Engineer: How does a helical minibinder cover a patch of leucines and aromatic rings while also satisfying the polar side chains and backbone around it? That is the problem at this site on an anti-sigma factor from Microvirga aerophila.

Target: MLGFLLGWSVRNFDIPPLGASAQVRALKHDATSAHRLLAAGGLASAFLTAEEAQLQRWVQRRVGGSFKIPDLSEFGMRFMGGQILPYKQDNAVALLLYRDDKGGRVTVYLRAGEHGQTRLHSARLDDTLVFYWLDSRCGYVVAAAPDLERLSNIAKAVYDYFERPSDDGARL

Starting binder: NERRERRRELRSIERRLERAEERMERNGDSEEDRKIVRDLLKFVKKAMKRKPSPSTMLLILQIIKTILKKLLA

Modelled complex:
């Protein structure tokens, strides 16, 4: 009795708000499409740039002066490169690719010009697991093949990296 | 509308990639460069089967342009 009443209530409360749902849905689907490209054979090297300093400066202007490429080496992930793409007239996307020794790939997708404030969420889109959130500056997605425990740990680290307040005032 | 326009652009790019692959084979371009074009064509065809939104199609177009710019540099 209580179980099916709770299931009904949870389903009703899980329906996202219309405006936020559209924004979040677009963020997840676009980031998943980028991940699928970067997971495909040789396309990652053709797409990414090795100019890390230039990438960092561009992202810093959009998300704050304390941005550095997240270090995921504690998870066995090496940074392989990134790229900046125009997104709509006034905004941009930053894509970051990481790879482990077993050929596993993780993408971090930042979309400037998104405004919101969410907790860290997850969703599965077929062959891709994503963790995503919004803050006052950007939408963020961390994407990989479905390994919930591993990706949740990586995504929490990325989330903490971007959302941690700076006591020294380095972040604007 | 925007969806029709983006779809039209992607179909045009798909055709151009097919012709580029044929030209590169005739011209003796490297197998590495030819594989990039083949893989990109496979990606576009697969992505279009998912009936992407206009924003996703724009992202795909930007990725294609970035890869082609680097390939031709």
């Amino acid at each position: 009795m209580l179980g099916f009443l709770l299931g009904w209530s949870v389903r009703n409360f899980d329906i996202p708000p219309l405006g936020a749902s559209a924004q979040v849905r677009a963020l997840k689907h676009d980031a998943t499409s980028a991940h699928r490209l970067l997971a495909a054979g040789g396309l990652a090297s053709a797409f990414l740039t090795a100019e890390e300093a230039q990438l960092q400066r561009w992202v810093q202007r959009r998300v704050g002066g304390s941005f550095k490429i997240p270090d995921l080496s504690e998870f066995g992930m090496r940074f392989m490169g990134g790229q900046i793409l125009p997104y709509k007239q006034d905004n941009a996307v930053a894509l970051l690719l990481y790879r482990d020794d077993k050929g596993g790939r993780v993408t971090v997708y930042l979309r400037a010009g998104e405004h919101g404030q969410t907790r860290l969420h997850s969703a599965r889109l077929d062959d891709t697991l994503v963790f995503y959130w919004l803050d006052s500056r950007c939408g963020y997605v961390v994407a990989a093949a479905p390994d919930l425990e591993r990706l949740s740990n990586i995504a929490k680290a990325v989330y903490d990296y971007f959302e941690r307040p700076s006591d020294d005032g380095a972040r604007l | 509308n925007e969806r029709r326009e983006r779809r039209r652009e992607l179909r045009s790019i798909e055709r151009r990639l097919e012709r580029a692959e044929e030209r590169m084979e005739r011209n003796g371009d490297s197998e590495e460069d030819r594989k990039i074009v083949r893989d990109l064509l496979k990606f576009v065809k697969k992505a279009m089967k998912r009936k992407p939104s206009p924003s996703t199609m724009l992202l795909i177009l930007q990725i294609i342009k970035t890869i082609l710019k680097k390939l031709l540099a």

Analyst: Every structure here is predicted, and every verdict on binding is computed from those models rather than measured.

Engineer: The first round is D39V, in binder helix 2, where the aspartate lies against target L43. Does it outperform the starting design?

Analyst: Yes, it is predicted to, and it becomes the running best. Valine keeps that contact, while binder I63 and I67 reach target L38 and L43 respectively, and some other packing lapses. A nonpolar side chain probably suits the neighboring leucine better than a charge.

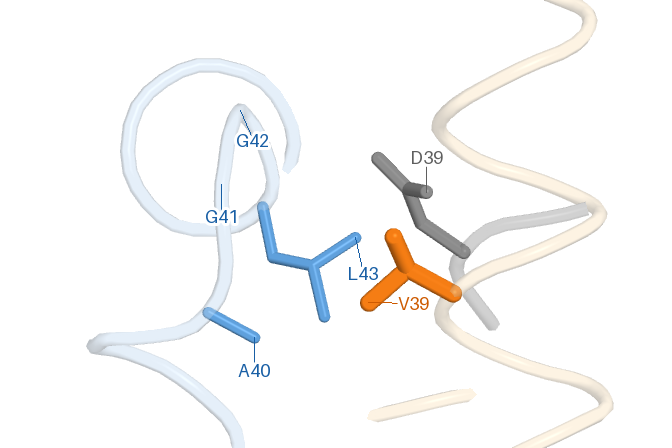
Binder D39V, old side chain gray and new orange, with target A40, G41, G42 and L43 in blue. Each close-up shows one of several predicted models, with close polar atoms joined by dashes; a bond that most other predictions lack is treated as absent in the text.

Engineer: Is V39S worth making, at that same contact with target L43?

Analyst: Probably not; binding is predicted to fall. Serine still meets L43, but binder I36 no longer does. Like aspartate, serine seems too polar here, so V39 stays.

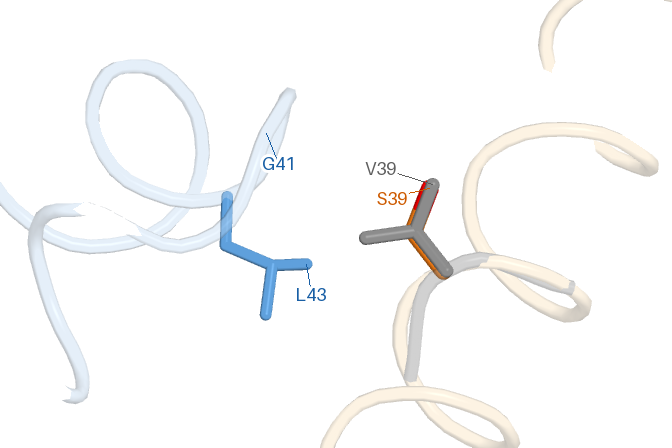
V39S near target G41 and L43, with the old binder overlaid on the new pose.

Engineer: In binder helix 3, K70 hydrogen-bonds to the backbone of target S45 and rests on A46. Does K70L lose or gain affinity?

Analyst: It loses predicted affinity. Leucine settles against target T49, but its side chain cannot donate a hydrogen bond, which likely explains the cost.

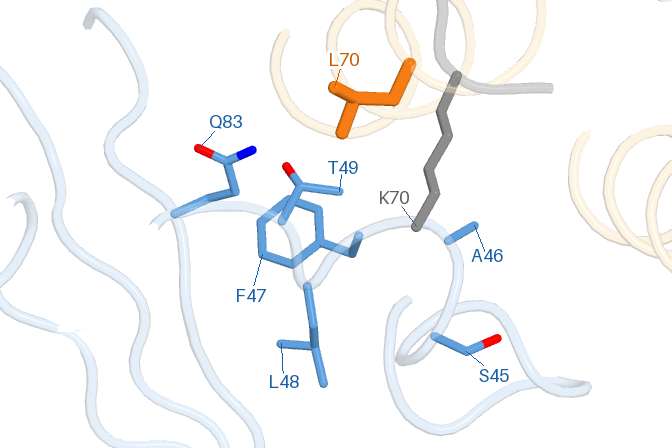
K70L with target S45, A46, L48 and T49.

Engineer: How would L58I change the interaction? That helix 3 leucine leans on target Y87.

Analyst: It likely wouldn't change it, by the prediction. Isoleucine also meets Y87, and the ring seems to accept either shape. The running best keeps L58.

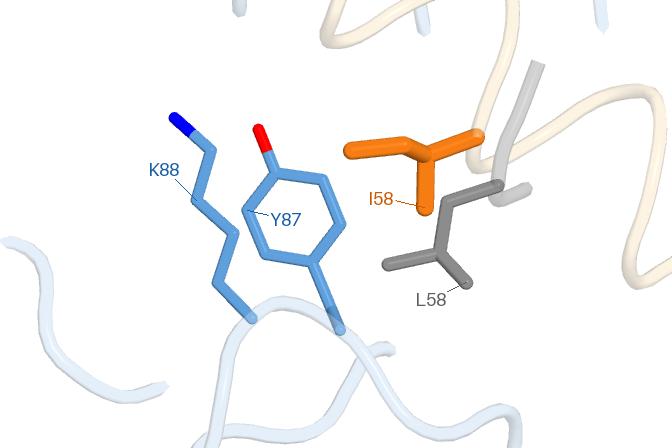
L58I beside target Y87 and K88.

Engineer: Back at the lysine touching target S45 and A46, does K70I raise, lower or preserve binding?

Analyst: It lowers predicted binding sharply. Isoleucine also moves to target T49, and binder I67 loses target A46. Both nonpolar replacements give up the backbone hydrogen bond, suggesting that lysine's amino group matters.

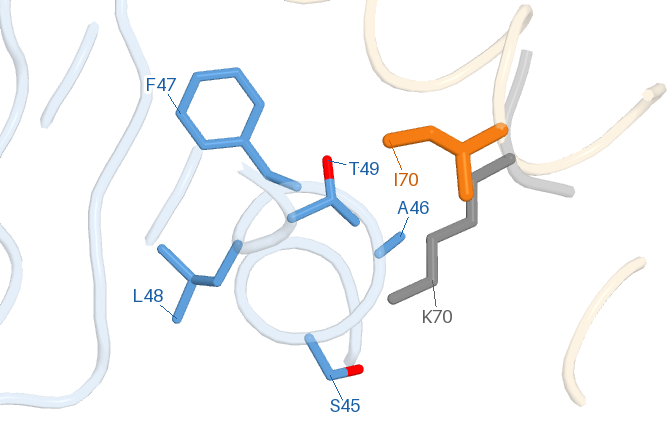
K70I with the target stretch from S45 to T49.

Engineer: Binder I36, in helix 2, touches target L43. How does I36L look?

Analyst: Poor; modelled binding deteriorates. Leucine still touches L43, while binder Q62 trades packing against target L85 for a hydrogen bond to the backbone of P86. These contacts don't clearly explain the decline.

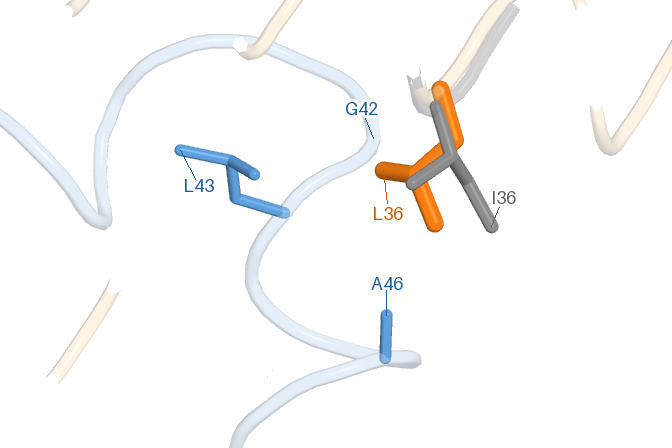
I36L near target G42, L43 and A46, with the old binder superimposed on the new pose.

Engineer: Binder I67, in helix 3, nestles among target L43, A46 and F47. Does I67A outperform the running best?

Analyst: No, it is predicted to underperform. Alanine makes no lasting contact, the binder shifts, and its I63 loses target A34 and L38. A methyl group is probably too small to fill this hydrophobic spot.

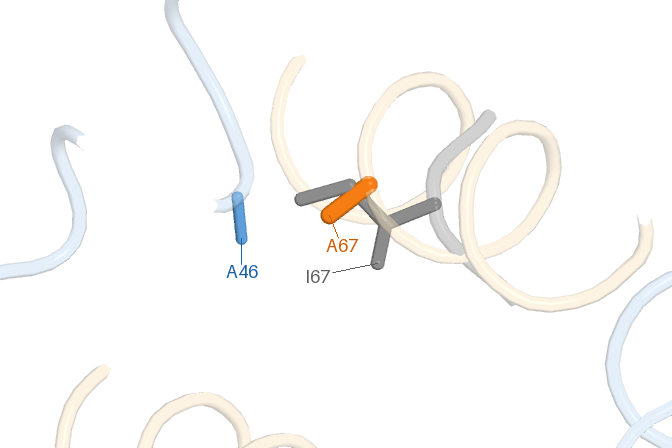
I67A near target A46, with the old binder overlaid on the new pose.

Engineer: One helical turn away, binder I63 contacts target A34, L37, L38 and F47. Is I63V worth it?

Analyst: Probably not; a large fall in binding is predicted. Valine retains L37 and F47 but loses A34 and L38. Isoleucine's extra carbon appears necessary to span this surface.

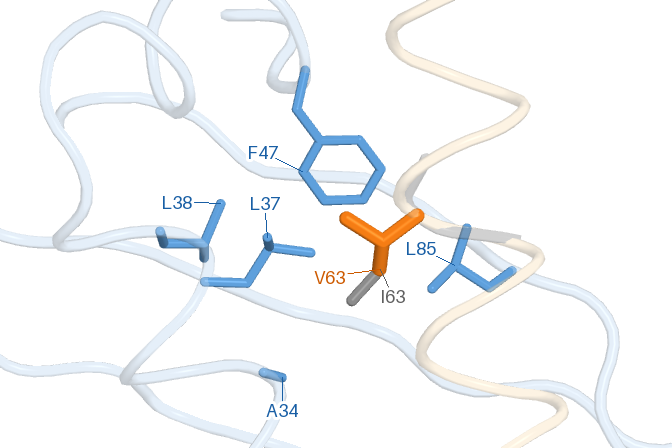
I63V among target A34, L37, L38, F47 and L85.

Engineer: Does I67K lose or gain affinity, replacing the isoleucine against target L43, A46 and F47?

Analyst: It is expected to lose a great deal. Lysine only grazes L43 and A46, and the binder sits in a different orientation. Burying a charge among these nonpolar groups is likely costly.

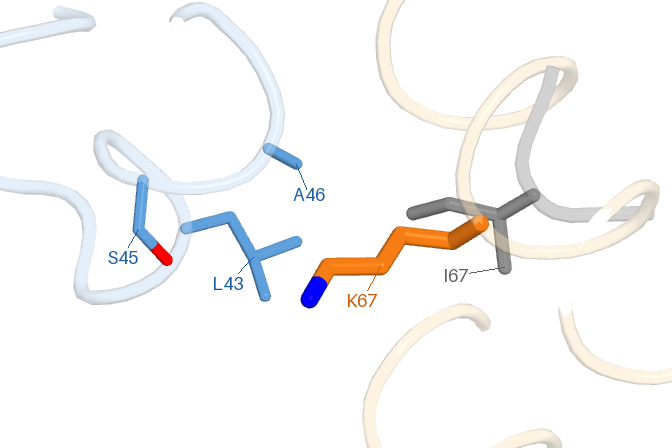
I67K near target L43, S45 and A46, with the old binder superimposed on the new pose.

Engineer: How would I67E, with the opposite charge in that same target cluster, change the interaction?

Analyst: It would weaken it, in the model. Glutamate keeps only target L43, the binder shifts, and its I36 and L40 come off that leucine. Together, the replacements at 67 suggest a need for nonpolar bulk.

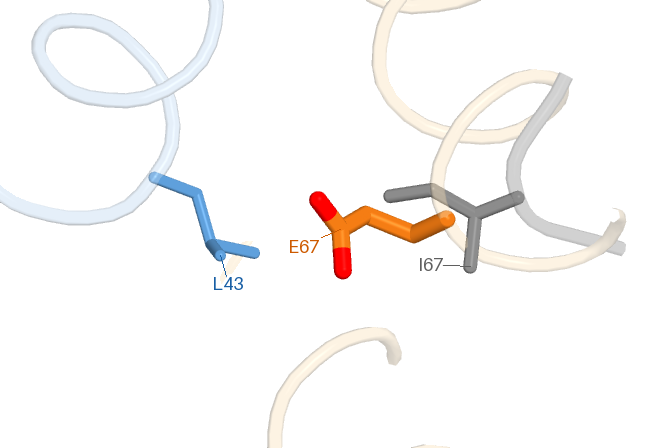
I67E beside target L43, with the old binder overlaid on the new pose.

Engineer: The running best still carries only D39V. Its L59, in helix 3, lies against target D30. Does L59I raise, lower or preserve binding?

Analyst: It raises predicted binding greatly and is carried forward. Isoleucine packs against Y87 and V93 on the target's strands, and binder T66 picks up target Q83. Branching nearer the backbone probably directs the side chain toward a better nonpolar match.

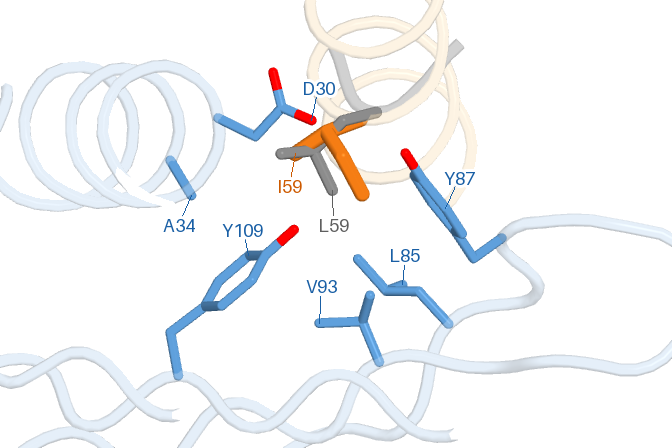
L59I with target D30, Y87 and V93 among its neighbors.

Engineer: Binder S55, early in helix 3, hydrogen-bonds to target D30 and touches Y87. How does S55Y look?

Analyst: Very poor; computed binding deteriorates steeply. Tyrosine reaches target L18 and A26 instead. That packing apparently cannot make up for losing a small hydroxyl-bearing side chain placed to bond with D30.

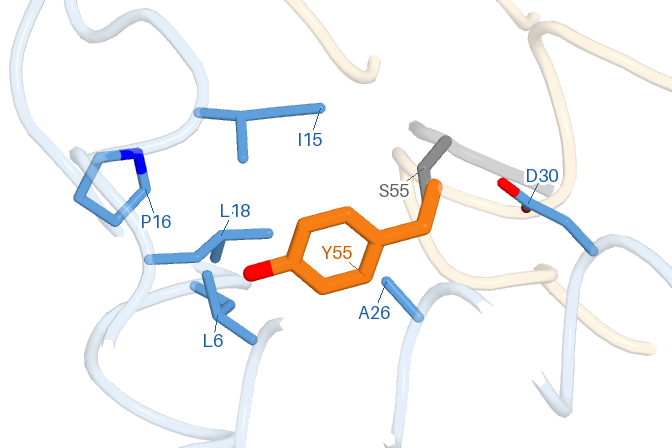
S55Y near target L18, A26 and D30, with the old binder superimposed on the new pose.

Engineer: Binder M48, in helix 2, has no consistent contact with the target. Does M48L outperform the running best?

Analyst: No, they are predicted to perform alike. Leucine doesn't engage the target either, which probably explains it. M48 stays.

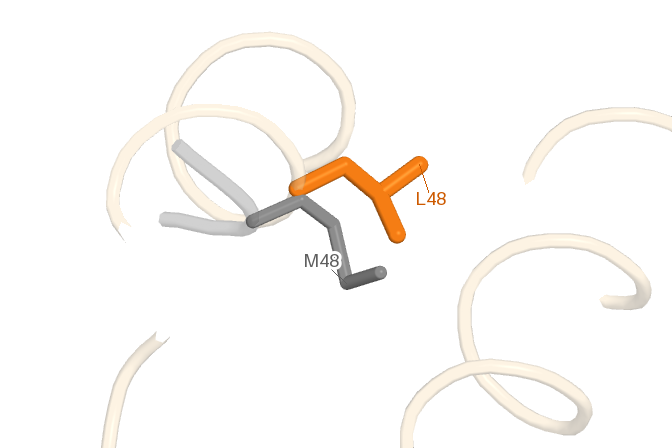
M48L, with no target residue near enough to be drawn.

Engineer: Binder I60, in helix 3, just brushes target S33 and L37. Is I60E worth it?

Analyst: Probably, yes. A gain in binding is predicted, and it joins the running best. Glutamate rests against S33 and hydrogen-bonds to it, though binder F43 loses target R36. The likely benefit is a specific polar partnership where isoleucine contributed little.

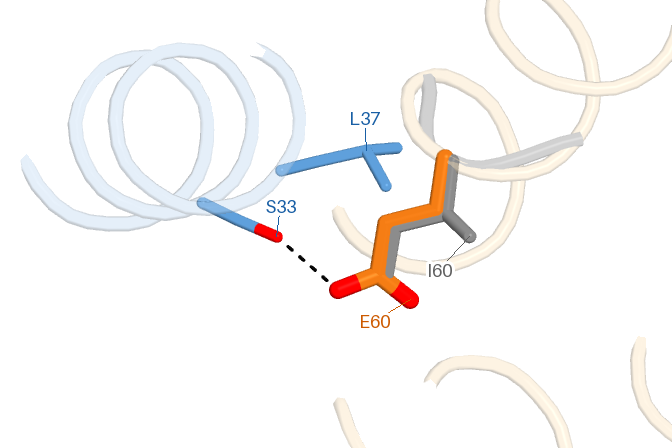
I60E beside target S33 and L37.

Engineer: Binder S53, in the loop before helix 3, lightly touches target D30. Does S53P lose or gain affinity?

Analyst: It loses predicted affinity and is dropped. Proline has no stable target contact, and binder S55 and T56 lose their hydrogen bonds to D30. Its rigid ring may reshape the entry to the helix.

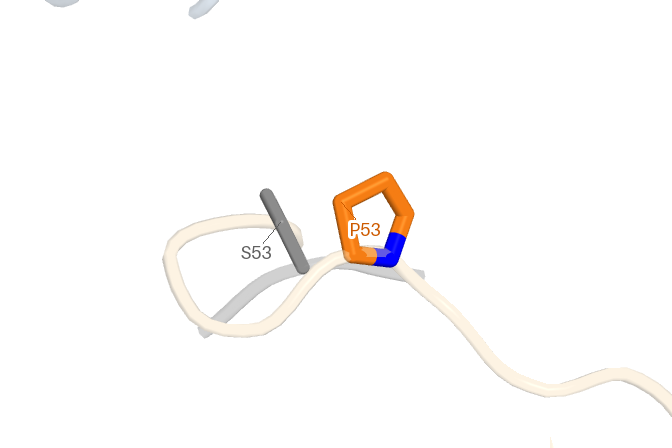
S53P, with the old binder overlaid on the new pose and no target residue near enough to be drawn.

Engineer: Which design is best overall?

Analyst: The one combining D39V, L59I and I60E. It is predicted to bind far better than the start, with a confidently modelled interface.

Final binder: NERRERRRELRSIERRLERAEERMERNGDSEEDRKIVRVLLKFVKKAMKRKPSPSTMLIELQIIKTILKKLLA

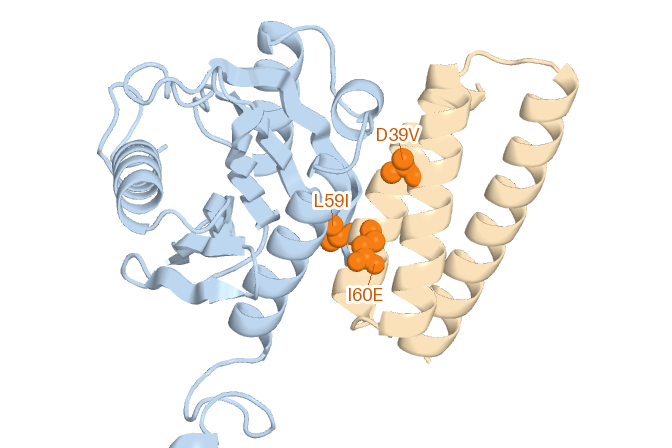
The final complex, target pale blue and binder pale orange, with the side chains changed by D39V, L59I and I60E as orange spheres.

Engineer: So what does this target want from a binder?

Analyst: The predictions favor a closely fitted hydrophobic face on helix 3. Binder I59 meets target Y87 and V93, binder I63 spans target A34, L37, L38 and F47, and binder I67 sits among target L43, A46 and F47. From helix 2, I36, V39 and L40 cover target L43. Shape counts as well as chemistry: isoleucine is preferred to leucine at binder positions 36 and 59, although either serves at 58.

Around that core, they favor polar groups with definite partners: binder S55 and T56 with target D30, binder E60 with target S33, and binder K70 with the target backbone, at L48 in the final model. In the binder, they disfavor shrinking 63 or 67, a charge at 67, aspartate or serine at 39, nonpolar replacements at 70, a bulky ring at 55 and proline at 53.